User: What is the target, and where does the nanobody sit on it? These are the starting sequences.

Target: MSDMTLEKKIEATEAILLEVATSAAPGAVQVAWTGGKDSTVVLFIWRAVMAHGGRGSVRAINLDTGCKFTEIIAFRDRLAVEWDVDLTIARPNIVLKDYPLAVDPVSCCRELKVEPLQQAIRDQAATHLLTGIRRDEHPDRAGRKEFEVRTRPDHVMVNPILEWTEMDIWAFHSRFNLPFCELYERGYRSLGCQPCTTKPGEGAEERSGRDQAKERVMETLTSLGYF

Nanobody: EVQLVESGGGVVQPGGSLRLSCAASGFDIRYYDMYWYRQAAGIERELIASIKYSGSTNYVDSVKGRFTISRDNSENTMYLQMNSLRAEDTGLYYCASATLLKTMYEDGPSYWGQGTLVTVSS

Computed backbone of the complex, before any changes:
Amino acid sequence: MSDMTLEKKIEATEAILLEVATSAAPGAVQVAWTGGKDSTVVLFIWRAVMAHGGRGSVRAINLDTGCKFTEIIAFRDRLAVEWDVDLTIARPNIVLKDYPLAVDPVSCCRELKVEPLQQAIRDQAATHLLTGIRRDEHPDRAGRKEFEVRTRPDHVMVNPILEWTEMDIWAFHSRFNLPFCELYERGYRSLGCQPCTTKPGEGAEERSGRDQAKERVMETLTSLGYF
Amino acid sequence: EVQLVESGGGVVQPGGSLRLSCAASGFDIRYYDMYWYRQAAGIERELIASIKYSGSTNYVDSVKGRFTISRDNSENTMYLQMNSLRAEDTGLYYCASATLLKTMYEDGPSYWGQGTLVTVSS
């Protein structure tokens, strides 16, 4: 329900993550952490769940396509140290310099994002992947669920902030004084790969700065194994 | 709406026993730490027993060995078994719960019951 208070949304997110902590081995849960504002909220709350249960360091997978803004990489590395995150950096197994970026959006994202993600899930033996996706980010996310059974490899994709709005994310950052990448202060509202991300225009939707050809194939990428 | 409703209070002689119940609705106690607080006349409300969602318990020294906190997640209910009651145990007993982030980063419980009165007198 879109008129829930932030407090009730936080409580719902806590309940989802506490259920994961009860049903999964601690080492088998990974946060899909992009360094963006949304997945940083998920990482923070998951850290609280793990600390409350006495379960040690959190584990996260970061997809490093080789095309990310240096500011997001720097933020990722600083925060991983500060928050004692057991970070796995998943990189594509290609030479990026010669790769034809954005020529075919499905092939580009499959090779740079989907395949490395699937390999990292296999290598880490993850049974649960926690994401920072939100329903209001894109029309293709309207049908997404809090728990989604996935294959190749078998795991459960968990979307604990699905009902949060962009405003909820920033209110949470403010309330708990969470760090975020400096690019958000420069007018970016959504951060993807550097060649495919621009600042949104005045009054534009949150993801309007993303490559629109890739946005039009988002449902296809999800069906291939992306989040 | 979240509610915590205490019951089981009453009048009892020194050395007697009572069992307090805290029935929760509007949330699942399985995921939260639960607390019993006590307030005697003219005194600030004090935490006397806690049970973590994991099942770990803690007690203040004045009740340790005499009181037992427990929970039944299937009935969404927490209990306080009070044995060997003393006159100083007289007061209002409050059930409380705290959400995770409230417990970790902020002060005080998220939800409180209205209290149930325990009177220990001869």
């Amino acid at each position: 329900m879109s008129d829930m208070t932030l407090e009730k949304k936080i409580e719902a997110t806590e309940a989802i993550l506490l259920e994961v902590a009860t049903s999964a081995a601690p080492g088998a849960v990974q946060v899909a952490w992009t360094g963006g504002k949304d997945s940083t909220v998920v990482l923070f709350i998951w850290r609280a769940v793990m600390a409350h249960g006495g379960r040690g360091s959190v584990r996260a997978i970061n997809l490093d396509t080789g095309c990310k803004f240096t500011e997001i990489i720097a933020f990722r590395d600083r925060l991983a140290v500060e928050w004692d995150v057991d970070l796995t950096i998943a990189r594509p197994n290609i030479v990026l310099k010669d790769y034809p970026l954005a020529v075919d959006p499905v092939s580009c994202c499959r090779e740079l994002k989907v395949e490395p993600l699937q390999q990292a899930i296999r290598d880490q033996a993850a049974t649960h992947l926690l994401t920072g996706i939100r329903r209001d980010e894109h029309p293709d996310r309207a049908g997404r669920k809090e728990f989604e059974v996935r294959t190749r490899p078998d795991h459960v994709m968990v979307n604990p902030i699905l009902e949060w709005t962009e405003m909820d994310i920033w209110a949470f950052h403010s309330r708990f004084n969470l760090p975020f990448c400096e690019l958000y202060e420069r007018g970016y509202r959504s951060l993807g790969c550097q060649p495919c991300t621009t600042k949104p225009g005045e009054g534009a939707e949150e993801r309007s700065g993303r490559d629109q050809a890739k946005e039009r194939v988002m449902e296809t990428l999800t069906s291939l194994g992306y989040f | 709406e979240v509610q915590l409703v205490e019951s089981g209070g009453g009048v009892v002689q020194p050395g007697g026993s009572l069992r307090l119940s805290c029935a929760a609705s509007g949330f699942d106690i399985r995921y939260y730490d639960m607390y019993w607080y006590r307030q005697a006349a003219g005194i600030e409300r004090e935490l006397i027993a806690s049970i973590k969602y994991s099942g770990s318990t803690n007690y203040v020294d004045s009740v340790k060995g005499r009181f037992t906190i427990s929970r039944d997640n299937s009935e969404n209910t927490m209990y306080l078994q009070m044995n060997s009651l003393r006159a100083e145990d007289t007061g209002l007993y409050y059930c409380a719960s705290a959400t995770l982030l409230k417990t970790m980063y902020e002060d005080g419980p998220s939800y409180w019951g209205q209290g149930t009165l325990v009177t220990v007198s001869s």

Model: The target is a bacterial phosphoadenosine phosphosulfate reductase. Its site is a helical surface where hydrophobic residues, including L18, F44 and F176, lie alongside H52 and several glutamates. All structures and binding outcomes here are computed, with no affinity measurements behind them. Numbering runs sequentially along each chain, not by an antibody scheme. Each design is compared with the reference, the best design so far.

User: What does Y to I at binder position 105 do?

Model: Predicted affinity is far lower than for the start. In the binder's CDR3 loop, Y105 rests against target F44 and F176, whereas the isoleucine design cannot be placed reliably. Those rings may need an aromatic partner.

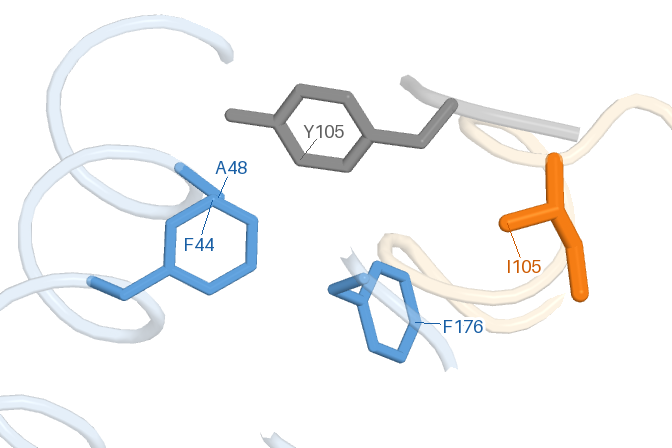
Y to I at position 105, with the old side chain gray, the new one orange, and target F44, A48 and F176 blue. These views use one predicted model apiece and draw its polar contacts as dashes; the discussion ignores those that don't recur across predictions.

User: And L to V at position 100?

Model: This design is predicted to bind far more tightly and becomes the reference. Valine keeps the backbone hydrogen bond to target E14 and the contacts with A48 and H52, while trading packing against E14 and V49 for L18. Binder L101 also gains contact with target E14, and binder T103 with H52, suggesting that the smaller side chain lets CDR3 settle better.

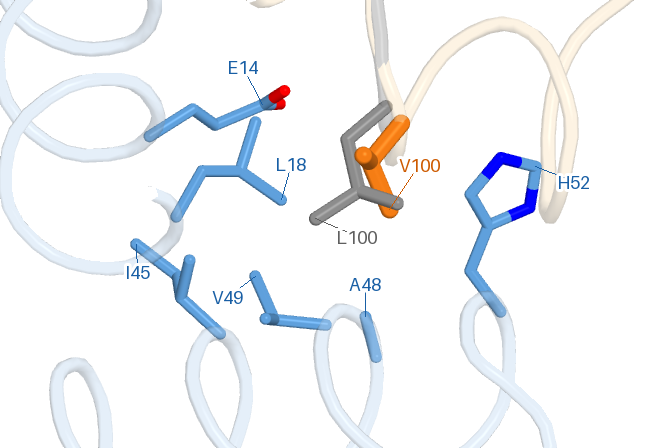
L to V at position 100, among target E14, L18, A48, V49 and H52.

User: What about Y to P at position 105?

Model: It is expected to reduce affinity greatly. No dependable bound arrangement emerges. Proline removes the ring that meets target F44 and F176, as isoleucine does, and may also distort the loop.

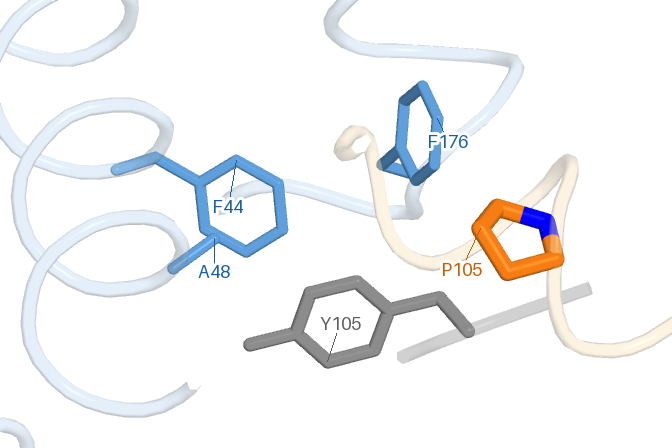
Y to P at position 105, laid onto the earlier design's pose beside target F44, A48 and F176.

User: How does V to N at position 100 fare?

Model: Predicted affinity is much lower. Valine lies against target L18, A48 and H52, but with asparagine the binder's placement is uncertain. Burying a polar amide in this largely nonpolar spot is probably costly.

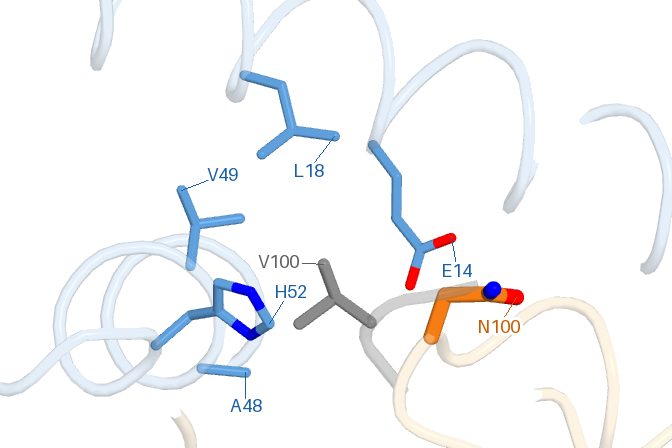
V to N at position 100, with target L18, A48 and H52.

User: And L to Y at position 101?

Model: The design is predicted to bind far more weakly. Binder L101 fits against target E14, F172 and F176, and its backbone hydrogen bonds to E14. Tyrosine yields no convincing complex, perhaps because its long, rigid side chain cannot fit there.

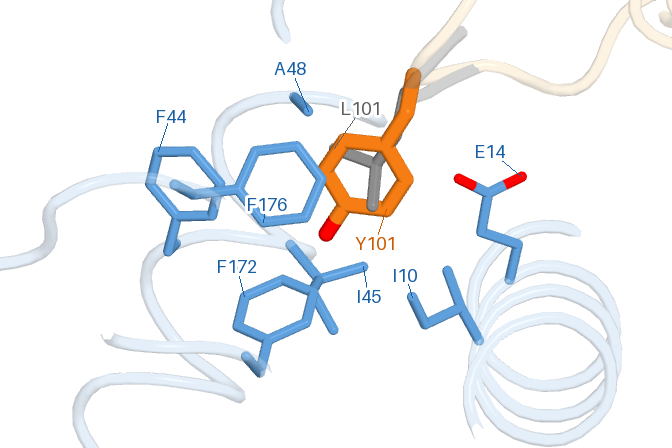
L to Y at position 101, near target E14, F44, F172 and F176.

User: What follows from M to L at position 104?

Model: Predicted affinity is about the same, so the reference keeps methionine. This CDR3 side chain shifts its contact from target H52 to A48, apparently an even exchange between similarly sized hydrophobic residues.

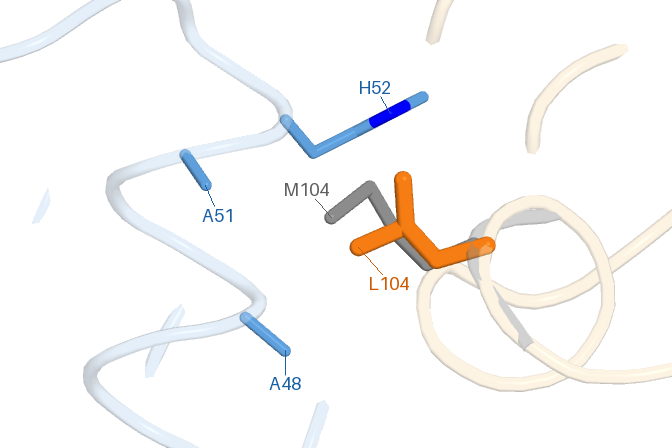
M to L at position 104, beside target A48, A51 and H52.

User: And M to F at position 104?

Model: That replacement is predicted to diminish binding sharply. Phenylalanine reaches target A48 and A51 as well as H52, but binder E106 stops packing against target F176. The stiff ring may displace the neighboring stretch of loop, outweighing its own added contacts.

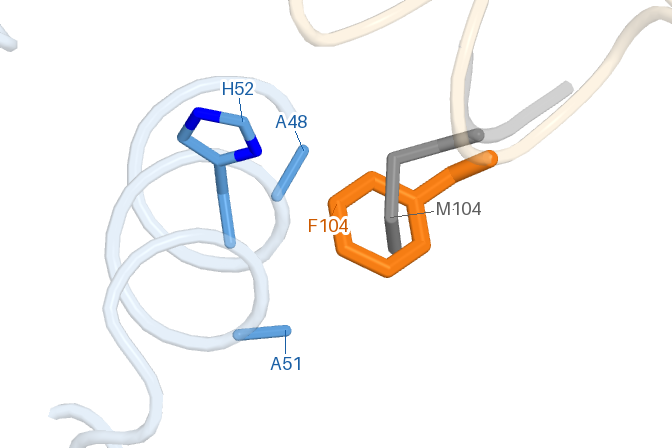
M to F at position 104, beside target A48, A51 and H52.

User: What about Y to N at position 31, in CDR1?

Model: Predicted binding is essentially unchanged, and tyrosine stays. Asparagine still touches target A15 and L18 but loses the hydrogen bond to E19. Binder Y32 picks up contact with target E11, which may compensate.

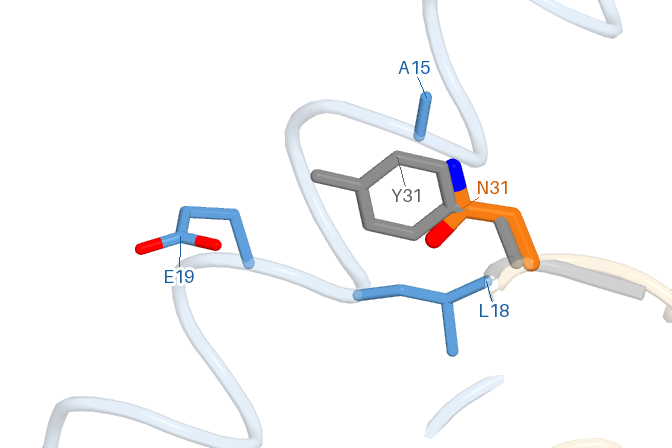
Y to N at position 31, with target A15, L18 and E19.

User: How about V to Y at position 100?

Model: Much weaker binding is predicted. Valine's fit against target L18, A48 and H52 gives way to a complex with no well-defined geometry. The space probably cannot hold a large ring.

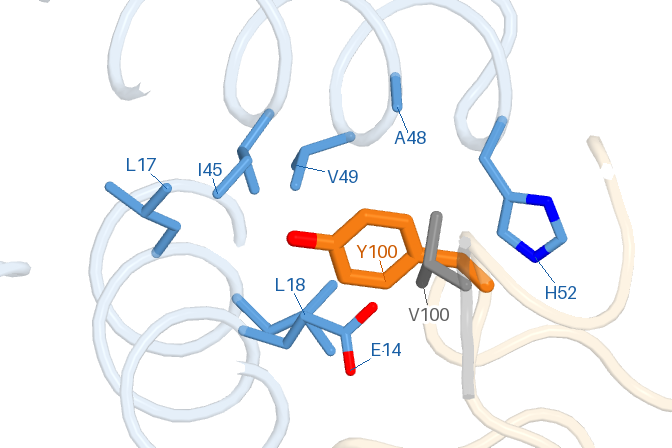
V to Y at position 100, among target L18, I45, A48, V49 and H52.

User: What does T to E at position 103 do?

Model: It is expected to reduce affinity. Both side chains touch target H52 from CDR3, so the contacts do not explain the drop. Adding negative charge near a glutamate-rich site is one possible cause.

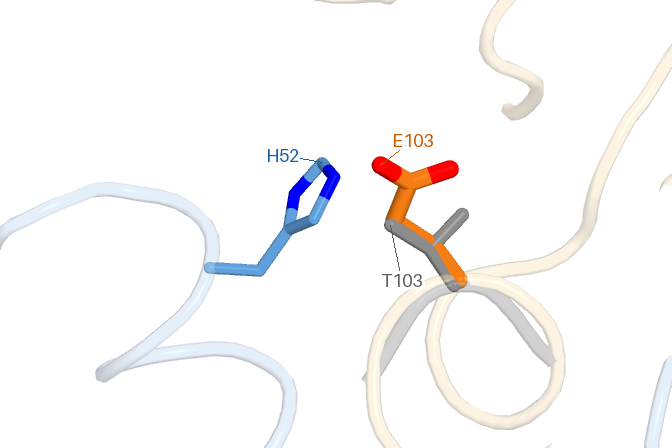
T to E at position 103, next to target H52.

User: And K to T at position 52, in CDR2?

Model: Predicted affinity is higher, making this the reference, with T52 joining V100. Lysine leans on target H52, while threonine only grazes it, and binder D33 now packs against that histidine. Removing the long, charged side chain may give D33 a closer approach.

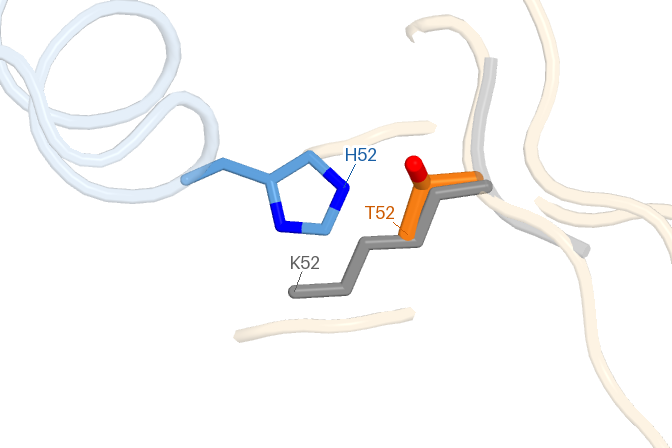
K to T at binder position 52, next to target H52.

User: What happens with L to V at position 101?

Model: This design is predicted to bind more weakly. In the reference, leucine contacts target E14, F44, F172 and F176. Valine keeps E14, including the backbone hydrogen bond, and F176, but loses F44 and F172. It adds target I45, and binder V100 gains packing against E14, yet these apparently cannot make up for its shorter reach into the aromatic cluster.

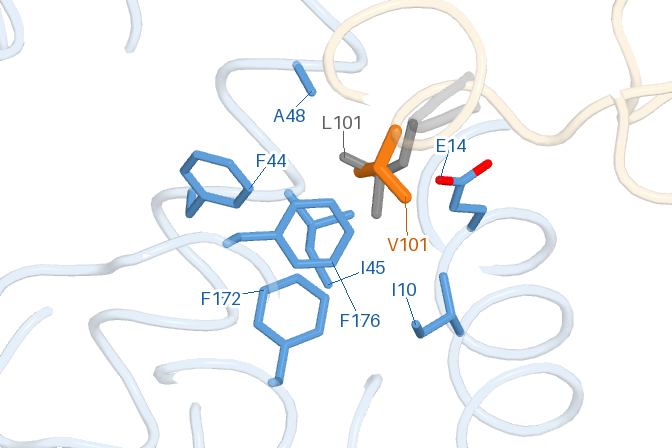
L to V at position 101, with target E14, F44, I45, F172 and F176.

User: And Y to W at position 53?

Model: Predicted affinity holds about level, so the reference stands. In CDR2, tyrosine meets target L18 and H52, and tryptophan retains only L18. Either ring seems adequate to cover that leucine.

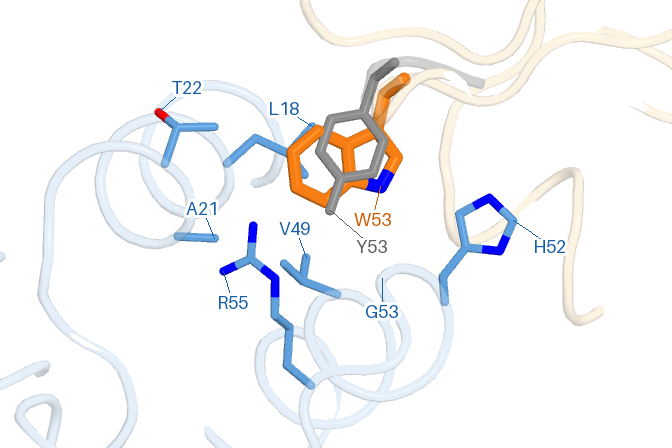
Y to W at position 53, near target L18, V49 and H52.

User: What about S to N at position 110?

Model: It is expected to enhance affinity, and N110 enters the reference alongside T52 and V100. Serine at this CDR3 position makes no lasting target contact, whereas asparagine hydrogen bonds to target E7. Its longer side chain plausibly brings a donor within reach of the carboxylate.

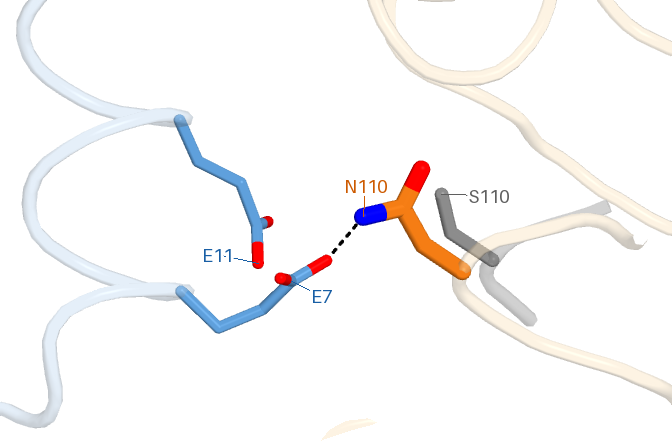
S to N at position 110, with target E7 and E11.

User: How does V to L at position 100 fare in this background?

Model: Restoring leucine is predicted to diminish binding greatly, so valine stays. Leucine preserves the backbone bond to target E14 and the contacts with A48 and H52, and adds V49. However, binder Y32, T99 and L101 lose their packing against target E11, E14 and F44, respectively. Again, extra bulk here seems to unseat other residues.

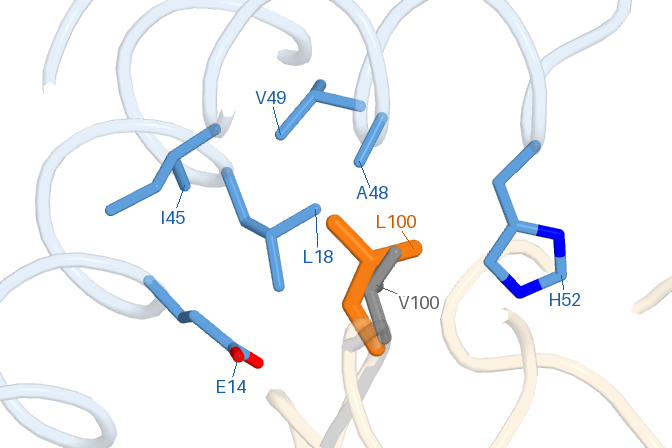
V to L at position 100, among target E14, A48, V49 and H52.

User: And D to N at position 107?

Model: No real change in affinity is predicted, and aspartate is retained. Neither residue engages the target consistently, which may be why this CDR3 charge matters little.

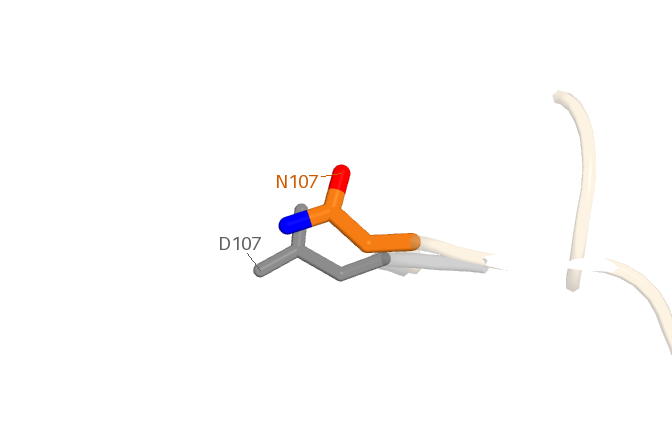
D to N at position 107, with no target residue close enough to draw.

User: What does P to F at position 109 do?

Model: Predicted affinity is similar, leaving the reference as it is. Neither side chain holds a contact with the target. Elsewhere in CDR3, K102 gains a salt bridge to target E7, without evident benefit.

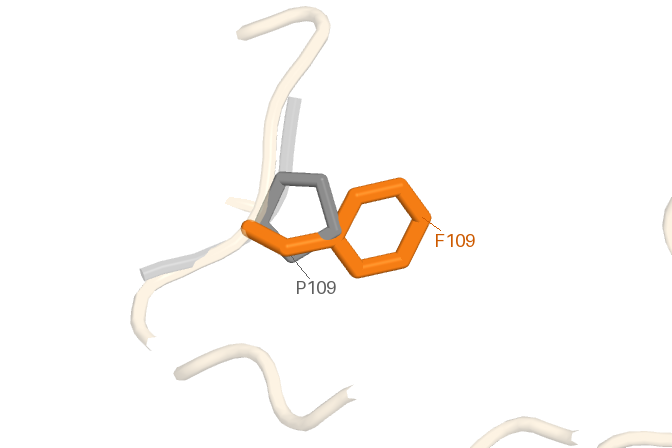
P to F at position 109, with no target residue near enough to show.

User: Which design ranks best overall?

Model: The one combining K to T at position 52, L to V at position 100 and S to N at position 110. It is predicted to bind far more tightly than the start, and its interface is modelled with confidence.

Its sequence is: EVQLVESGGGVVQPGGSLRLSCAASGFDIRYYDMYWYRQAAGIERELIASITYSGSTNYVDSVKGRFTISRDNSENTMYLQMNSLRAEDTGLYYCASATVLKTMYEDGPNYWGQGTLVTVSS

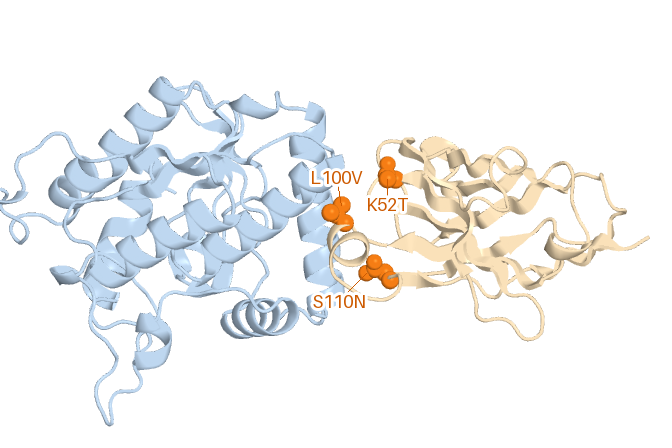
The whole final complex, with the target pale blue, the binder pale orange and the side chains that differ from the start as orange spheres.

User: What does this target want from a binder?

Model: The predictions favor a closely fitted hydrophobic core in CDR3. Position 100 does best with small, nonpolar valine against target A48 and H52, and position 101 with leucine reaching target F44, F172 and F176. Both hydrogen bond to target E14 through their backbones. Position 105 favors tyrosine's ring, while 104 accepts methionine or leucine.

Around that core, the predictions favor polar partners for the target's charges: binder N110 for E7, Y32 and Y111 for E11, and E106 for R175, although only position 110 is tested directly. At binder position 52, short threonine is preferred to lysine. Positions 31, 53, 107 and 109 tolerate the replacements tried.

The predictions weigh against leucine, tyrosine or asparagine at 100, tyrosine or valine at 101, glutamate at 103, phenylalanine at 104, and isoleucine or proline at 105. In the core, a side chain's added contacts seem to count for little if it dislodges its neighbors.